# Designing a minibinder for a WXG100 family protein

The target is a WXG100 family type VII secretion target from Catenulispora.

Target sequence: MTTLTSVVIEVLGHPRMLGEVRALAARMIAIDEEINHILARTKGTLARPIWAGCAAESDRGIDLFVAEWERFKACAAEDGWLNRRTNPGEVAVLKEAVAACDRALERLRQEFARMGKTSWVYGDDEP

Starting binder sequence: QLEGLIPGADVRTHTSDEGVDYAMAFKLVEIDGKWYLAIQFFQKDPDADDDTYKPVFEENVKLR

Structure prediction before any mutation:
């Protein structure tokens, strides 16, 4: 089973990975953590269709990122994917995956503000 | 085991298909009034007798 976390770990551990692709993986996990942070704090507050719509768009972006990484690994030559570098087409797909999740996050922020709910989520639980 | 781990960070582990053990830690942090996701990435030292993970990559991803 392939998860976003396992994919991000593999990208960051790839010795030949472009810095741009590492940054996309880091950004992808950051967006996912922020979405989950917000959703955990708004359970039962957001209308279900709004909550489900934001979750679905985020899941689509995650699935695209994961699928593209799995394709990258599967297309590797006999010497394995650790010796393979991403090409511009693969980078473009990873960028679109991040963009989809970013749109889901922005939609969630807008819906929360529109409903007059809690204004901030970051730092409220800072230990 | 994780050298320099941010206290209170969430830690996720993964062993690659090649048998390499990794750990990723992340925590929401405030630096100079701005919020980030701090990411620490570690690889297990294959030559160590203990389960020591050495840092490989660190980044603060801005959330705004």
């Amino acid at each position: 089973m392939t998860t976003l976390t396992s994919v991000v770990i593999e990208v960051l551990g790839h010795p030949r990975m472009l810095g741009e692709v590492r940054a996309l993986a880091a950004r992808m996990i950051a967006i996912d953590e922020e979405i989950n942070h917000i959703l955990a704090r708004t359970k039962g507050t957001l209308a279900r269709p709004i909550w489900a719509g934001c979750a679905a768009e985020s899941d689509r972006g995650i699935d695209l990122f994961v699928a593209e990484w799995e394709r990258f690994k599967a297309c590797a030559a006999e010497d394995g994917w650790l010796n393979r570098r991403t090409n511009p087409g693969e980078v473009a797909v990873l960028k679109e995956a991040v963009a989809a999740c970013d749109r889901a996050l922005e939609r969630l922020r807008q819906e929360f503000a529109r409903m007059g709910k809690t204004s901030w989520v970051y730092g409220d639980d800072e230990p | 085991q994780l050298e320099g781990l941010i206290p209170g960070a969430d830690v996720r582990t993964h062993t690659s298909d090649e048998g390499v053990d990794y750990a990723m830690a992340f925590k929401l942090v405030e630096i100079d009034g701005k919020w980030y996701l701090a990411i620490q990435f570690f690889q297990k030292d294959p030559d160590a007798d203990d389960d020591t993970y050495k840092p490989v990559f660190e980044e603060n991803v801005k959330l705004r």

All structures here are modelled, and every effect on binding is predicted from them rather than measured.

## The C-terminal loop and the outer strands

Q: Binder Leu63 lies against target Tyr122, and its backbone hydrogen-bonds to target Arg109. What does the mutation L63E do?

A: It is computed to be unfavorable, so the start remains the parent sequence, the best design so far. No reliable binding pose emerges. A charged glutamate probably suits the tyrosine ring less well than leucine does.

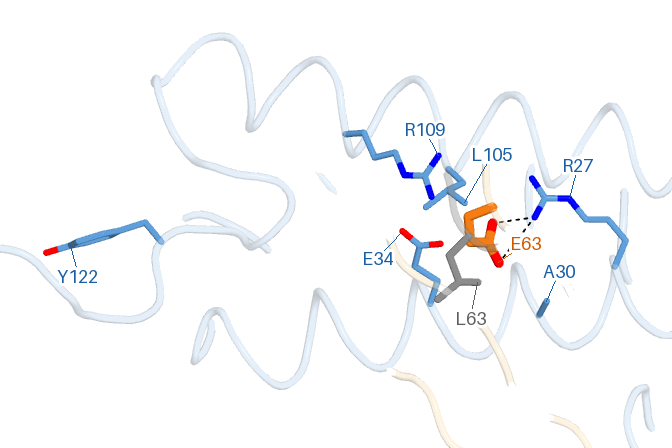
L63E near target Arg109 and Tyr122, with the old side chain gray, the new one orange and target residues blue. In every panel, a dashed line is a polar contact in that particular model; the discussion ignores those that don't recur across predictions.

Q: On strand 1, binder Arg12 rests on target Thr5. How does R12M fare?

A: This design is computed to be unfavorable, and its placement on the target is uncertain. Methionine is long but lacks arginine's charge and hydrogen-bond donors, which may matter near target Thr5 and Glu33.

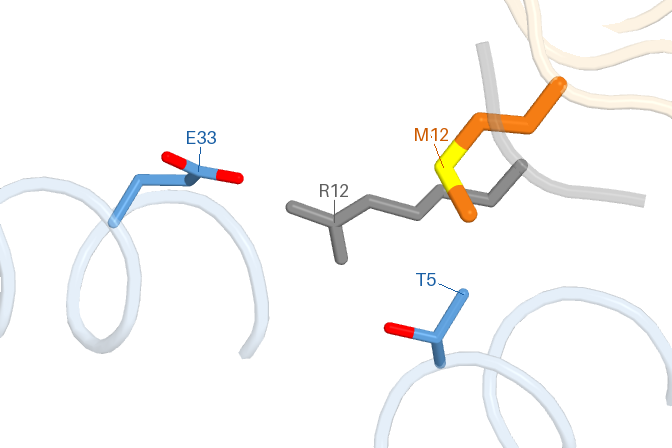
R12M beside target Thr5 and Glu33.

Q: Binder Phe57, on strand 4, contacts target Leu12. What follows from F57P?

A: The change is computed to be unfavorable, with no dependable pose. Proline removes the aromatic ring and the backbone NH, so both packing and strand geometry may suffer.

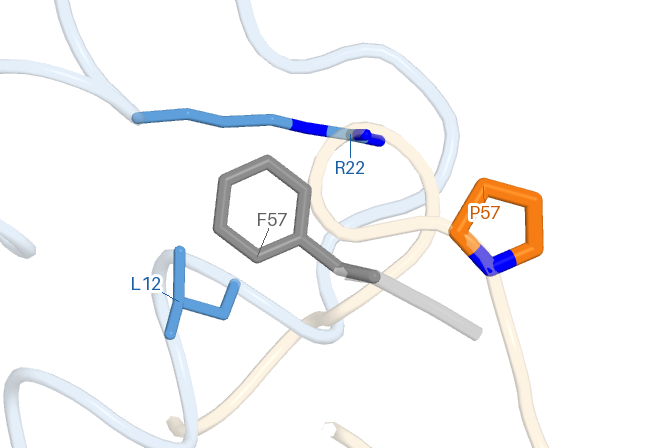
F57P laid onto the parent's pose, with target Leu12 and Arg22.

## Strand 3

Q: Binder Trp35 sits against target Tyr122. What is the effect of W35P?

A: Proline here is computed to be unfavorable, and the binder cannot be placed with confidence. Losing a broad aromatic surface and distorting the strand are both plausible causes.

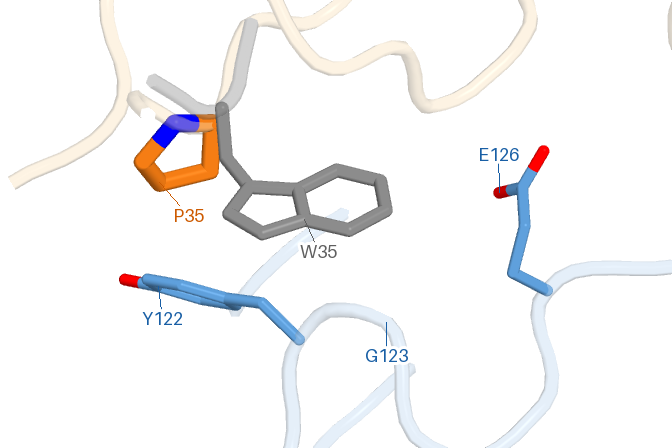
W35P laid onto the parent's pose, with target Tyr122, Gly123 and Glu126.

Q: Binder Phe41 covers Ile9, Leu12 and Gly13 on a target helix. How does F41Y compare?

A: Tyrosine is computed to be unfavorable and yields no well-defined complex. Its added hydroxyl may crowd this nonpolar patch or be buried without a partner.

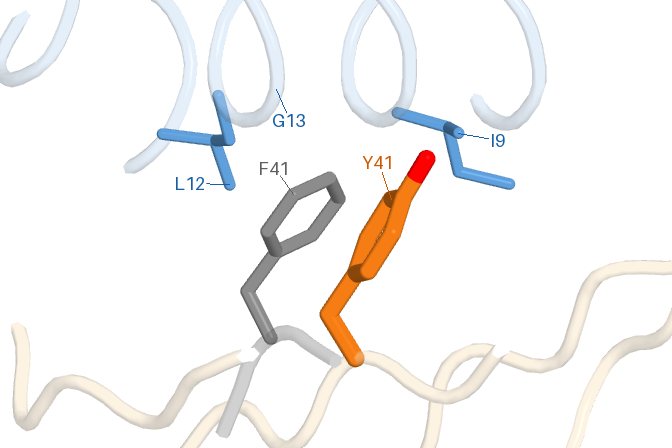
F41Y facing target Ile9, Leu12 and Gly13.

Q: What if the same ring over target Ile9, Leu12 and Gly13 is replaced through F41V?

A: This is computed to be strongly favorable, and F41V enters the parent sequence. Val41 touches only target Leu12. Elsewhere, binder Arg64 gains a backbone hydrogen bond to target Arg109 but approaches the like-charged target Arg27, and binder Leu28 leaves target His37. These contacts do not readily explain so large a gain. Valine favors strands, and its small size may let the sheet settle where either aromatic ring is too bulky.

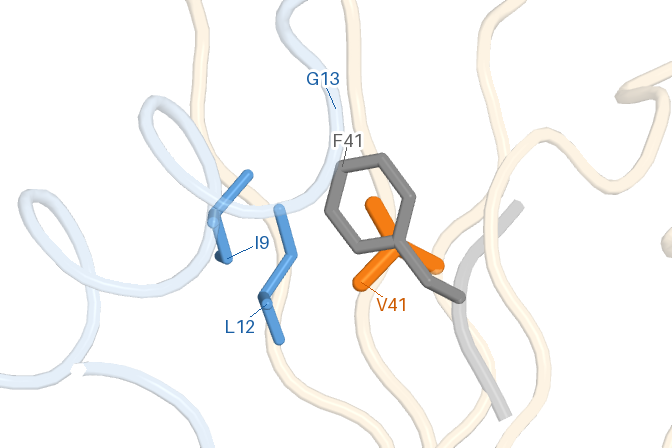
F41V facing target Ile9, Leu12 and Gly13.

## The C-terminal loop and the middle of the sheet

Q: In the new parent sequence, binder Leu63 contacts only target Tyr122. What does L63H change?

A: It is computed to be neutral and is not kept. His63 hydrogen-bonds to target Glu34, lies against target Glu34 and Trp120, and makes a backbone hydrogen bond to target Arg109. Losses may offset this: binder Trp35 leaves target Tyr122, binder Leu37 leaves target Ile29, and binder Arg64 trades its hydrogen bond to Arg109 for packing.

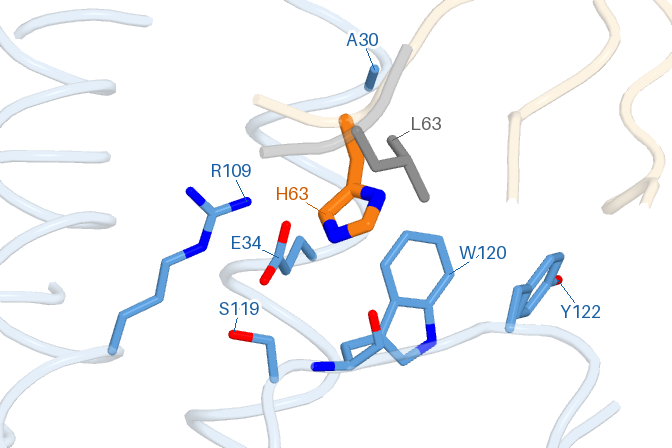
L63H among target Glu34, Arg109, Trp120 and Tyr122.

Q: Binder His14 touches target Ser6, Ile9 and Glu10, hydrogen-bonding to the last. Binder Met24 meets target Thr5, Val8, Ile9 and Ile29, and binder Leu37 meets target Ile29, Ala30 and Glu33. What do H14Y, M24R and L37G do together?

A: The combination is computed to be strongly unfavorable. Tyr14 preserves histidine's contacts. Arg24 retains only target Ile9 and adds a salt bridge to target Glu33, while Gly37 has no lasting contact. A salt bridge from binder Asp17 to target Lys73 also disappears. Lost nonpolar packing at positions 24 and 37 is a likely cause, though no mutation can be singled out.

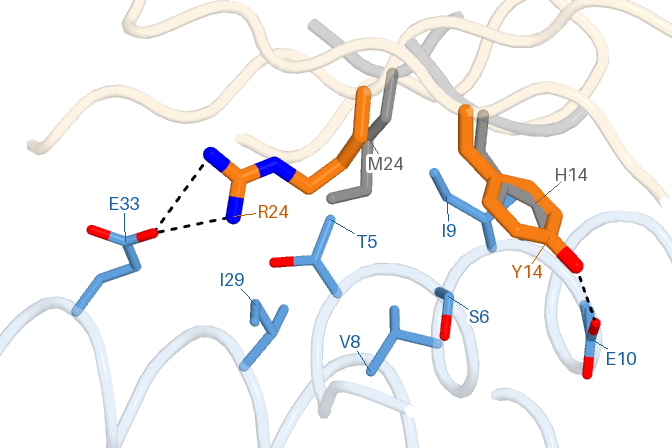
H14Y and M24R with target Ile9, Glu10, Ile29 and Glu33.

Q: Binder Ile39, on strand 3, rests against target Ala26. How does I39R turn out?

A: Arginine is computed to be strongly unfavorable, leaving no trustworthy pose. It probably forces a long, charged side chain among target Val8, Leu12, Ala26 and Ile29, none of which can balance the charge.

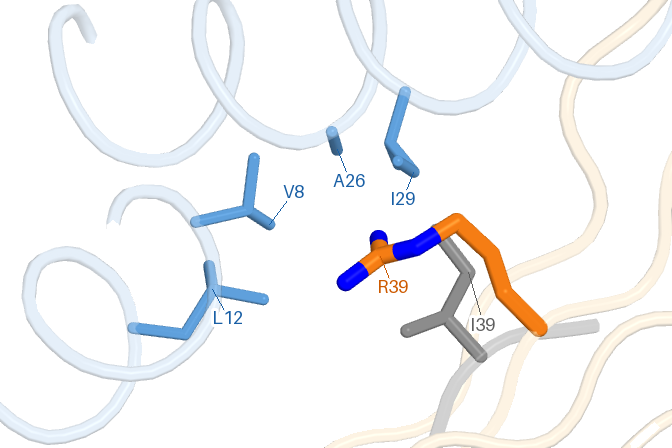
I39R among target Val8, Leu12, Ala26 and Ile29.

## Along the target's N-terminal helix

Q: Binder Phe57 leans on target Leu12. What happens with F57D?

A: The design is computed to be unfavorable. Asp57 still reaches Leu12 and forms a salt bridge with target Arg22. An exposed ion pair apparently does not repay the loss of the ring's nonpolar surface, and aspartate is also a poor strand former.

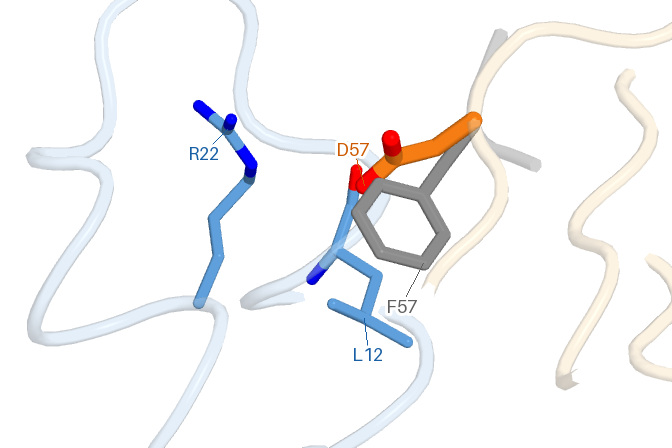
F57D beside target Leu12 and Arg22.

Q: Binder His14 spans target Ser6, Ile9 and Glu10, with a hydrogen bond to Glu10. What does H14V do?

A: Valine here is computed to be strongly unfavorable. It keeps target Ser6 and Ile9 but loses Glu10 entirely, and binder Leu37 slips off target Ile29. New polar bonds from binder Arg12 to target Thr5 and Glu33 do not compensate. Position 14 seems to need the reach and polarity to engage Glu10.

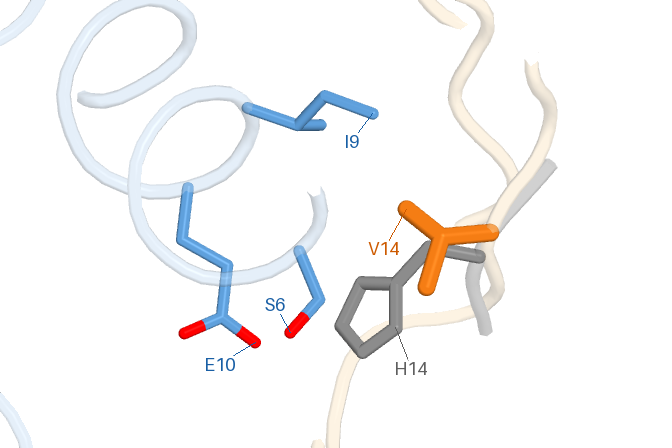
H14V against target Ser6, Ile9 and Glu10.

## Strands 2 and 4 and the C-terminus

Q: Binder Phe26 contacts target Glu33, while binder Leu28 has no consistent partner. Binder Arg64 lies against target Arg27, pairs with target Asp102 and has a backbone hydrogen bond to target Arg109. What comes of combining F26Y, L28M and R64T?

A: Together they are computed to be neutral, and the parent sequence stands. Tyr26 stays on target Glu33, and Met28 reaches target His37. Thr64 hydrogen-bonds to target Arg27 and keeps the backbone bond, shedding both a repulsion and a salt bridge. Gains and losses may cancel, but their separate sizes are unknown.

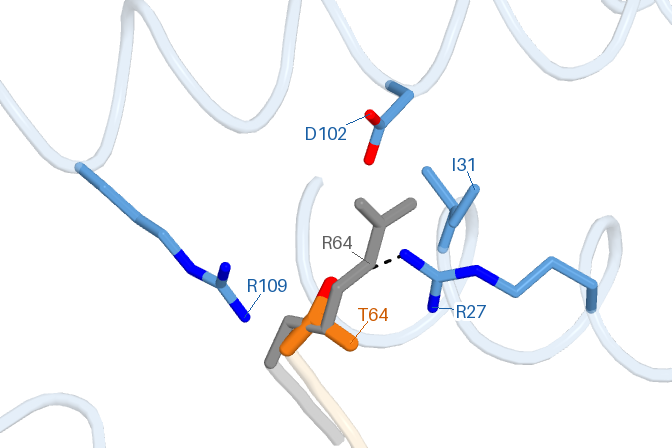
R64T near target Arg27, Asp102 and Arg109.

Q: With Val41 in the binder, its Phe57 still touches target Leu12. How does F57P fare in this background?

A: It is computed to be strongly unfavorable, again without a reliable pose. Taken with F57D, this suggests that the position needs a nonpolar side chain on a regular strand.

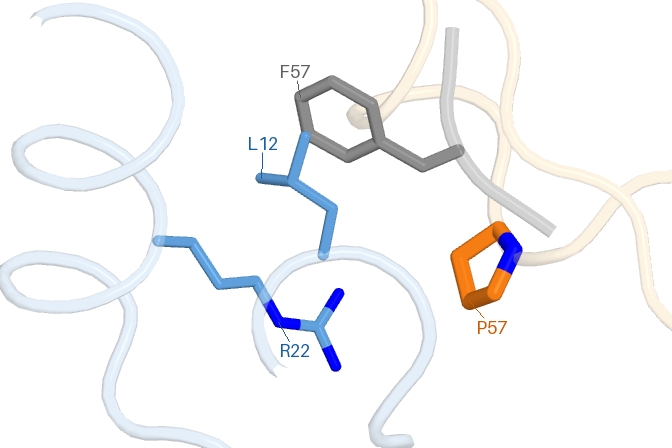
F57P laid onto the parent's pose, next to target Leu12 and Arg22.

Q: Binder Val61 sits over target Ala26 and Ala30. What is the result of V61I?

A: The mutation is computed to make little difference and is not retained. Ile61 covers the same alanines, and binder Leu28 regains target His37. Either branched, nonpolar side chain appears to serve.

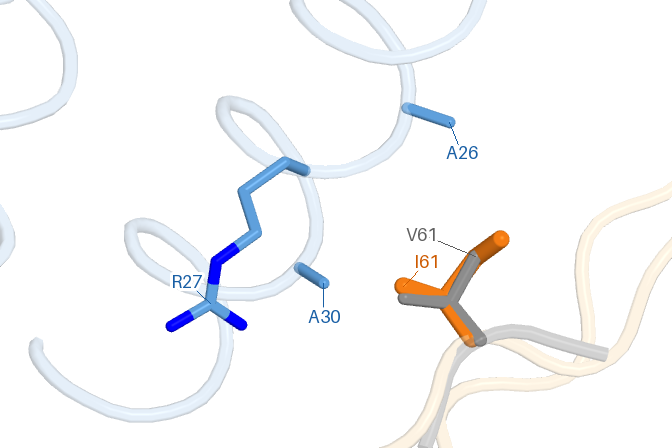
V61I over target Ala26, Arg27 and Ala30.

Q: Binder Leu28, on strand 2, makes no persistent contact with the target. What about L28F?

A: Phenylalanine is computed to be favorable, so L28F joins F41V in the parent sequence. The ring reaches target Glu33, Glu34, His37 and Tyr122, although binder Leu37 loses target Ile29. It likely fills a space between the target's helix and loop that leucine cannot span and that methionine only partly occupies.

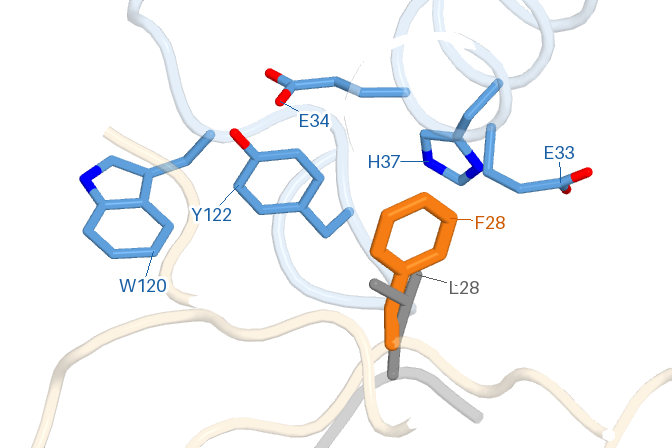
L28F among target Glu33, Glu34, His37 and Tyr122.

## Around target Glu33

Q: Binder Asp10 lies close to target Glu33, and both are negative. What does D10K do?

A: The charge reversal is computed to be neutral, leaving the parent sequence unchanged. Lys10 only grazes Glu33. Binder Lys62 gains a backbone hydrogen bond to target Arg27, while binder Phe57 loses contact with target Arg22. Removing the repulsion seems to be worth little alone.

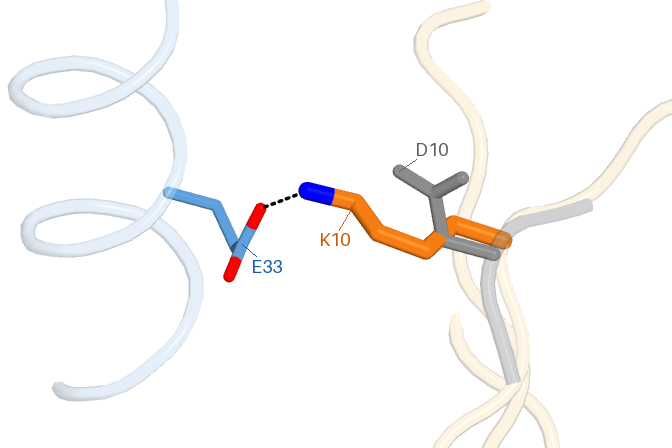
D10K beside target Glu33.

Q: Binder Asp10 is near target Glu33, binder Phe26 lies against that glutamate, and binder Lys62 brushes target Arg27. How do D10K, F26T and K62P act together?

A: This design is computed to be favorable, and all three mutations are kept. Lys10 now forms a salt bridge with target Glu33, Thr26 hydrogen-bonds to it, and Pro62 hardly meets target Arg27. Binder Leu37 and Ile39 gain contact with target Ile29, and binder Leu63 recovers its backbone bond to target Arg109, though binder Met24 leaves target Thr5. The smaller threonine may give lysine access to Glu33, but the proline could also contribute.

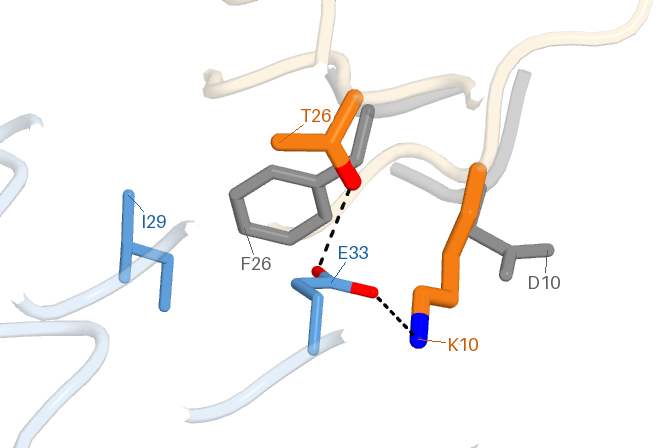
F26T and D10K with target Ile29 and Glu33.

## The whole interface

The best design carries D10K, F26T, L28F, F41V and K62P. It is computed to be far more favorable than the start, and its interface is predicted with confidence.

Final binder sequence: QLEGLIPGAKVRTHTSDEGVDYAMATKFVEIDGKWYLAIQVFQKDPDADDDTYKPVFEENVPLR

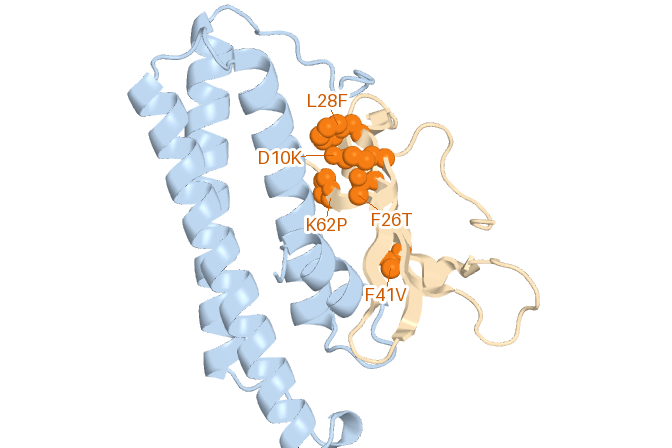
The final complex, with the target pale blue, the binder pale orange and side chains that differ from the start as orange spheres.

The predictions favor a nonpolar sheet face against the target's helices. On the binder, that means a small, branched Val41 and an aromatic Phe57 at target Leu12, with binder Met24, Leu37, Ile39 and valine or isoleucine at 61 covering target Val8, Ile9, Ala26, Ile29 and Ala30. Binder Phe28, Trp35 and Leu63 supply larger nonpolar surfaces around target Tyr122.

They also favor polar partners for the target's glutamates: binder His14 for Glu10, and binder Lys10, Arg12 and Thr26 as a group for Glu33. They disfavor aromatic bulk at binder position 41, proline at 35 or 57, arginine at 39, acidic residues at 57 or 63, and nonpolar replacements at 12 or 14. A new salt bridge is not expected to help binding when it costs nonpolar packing.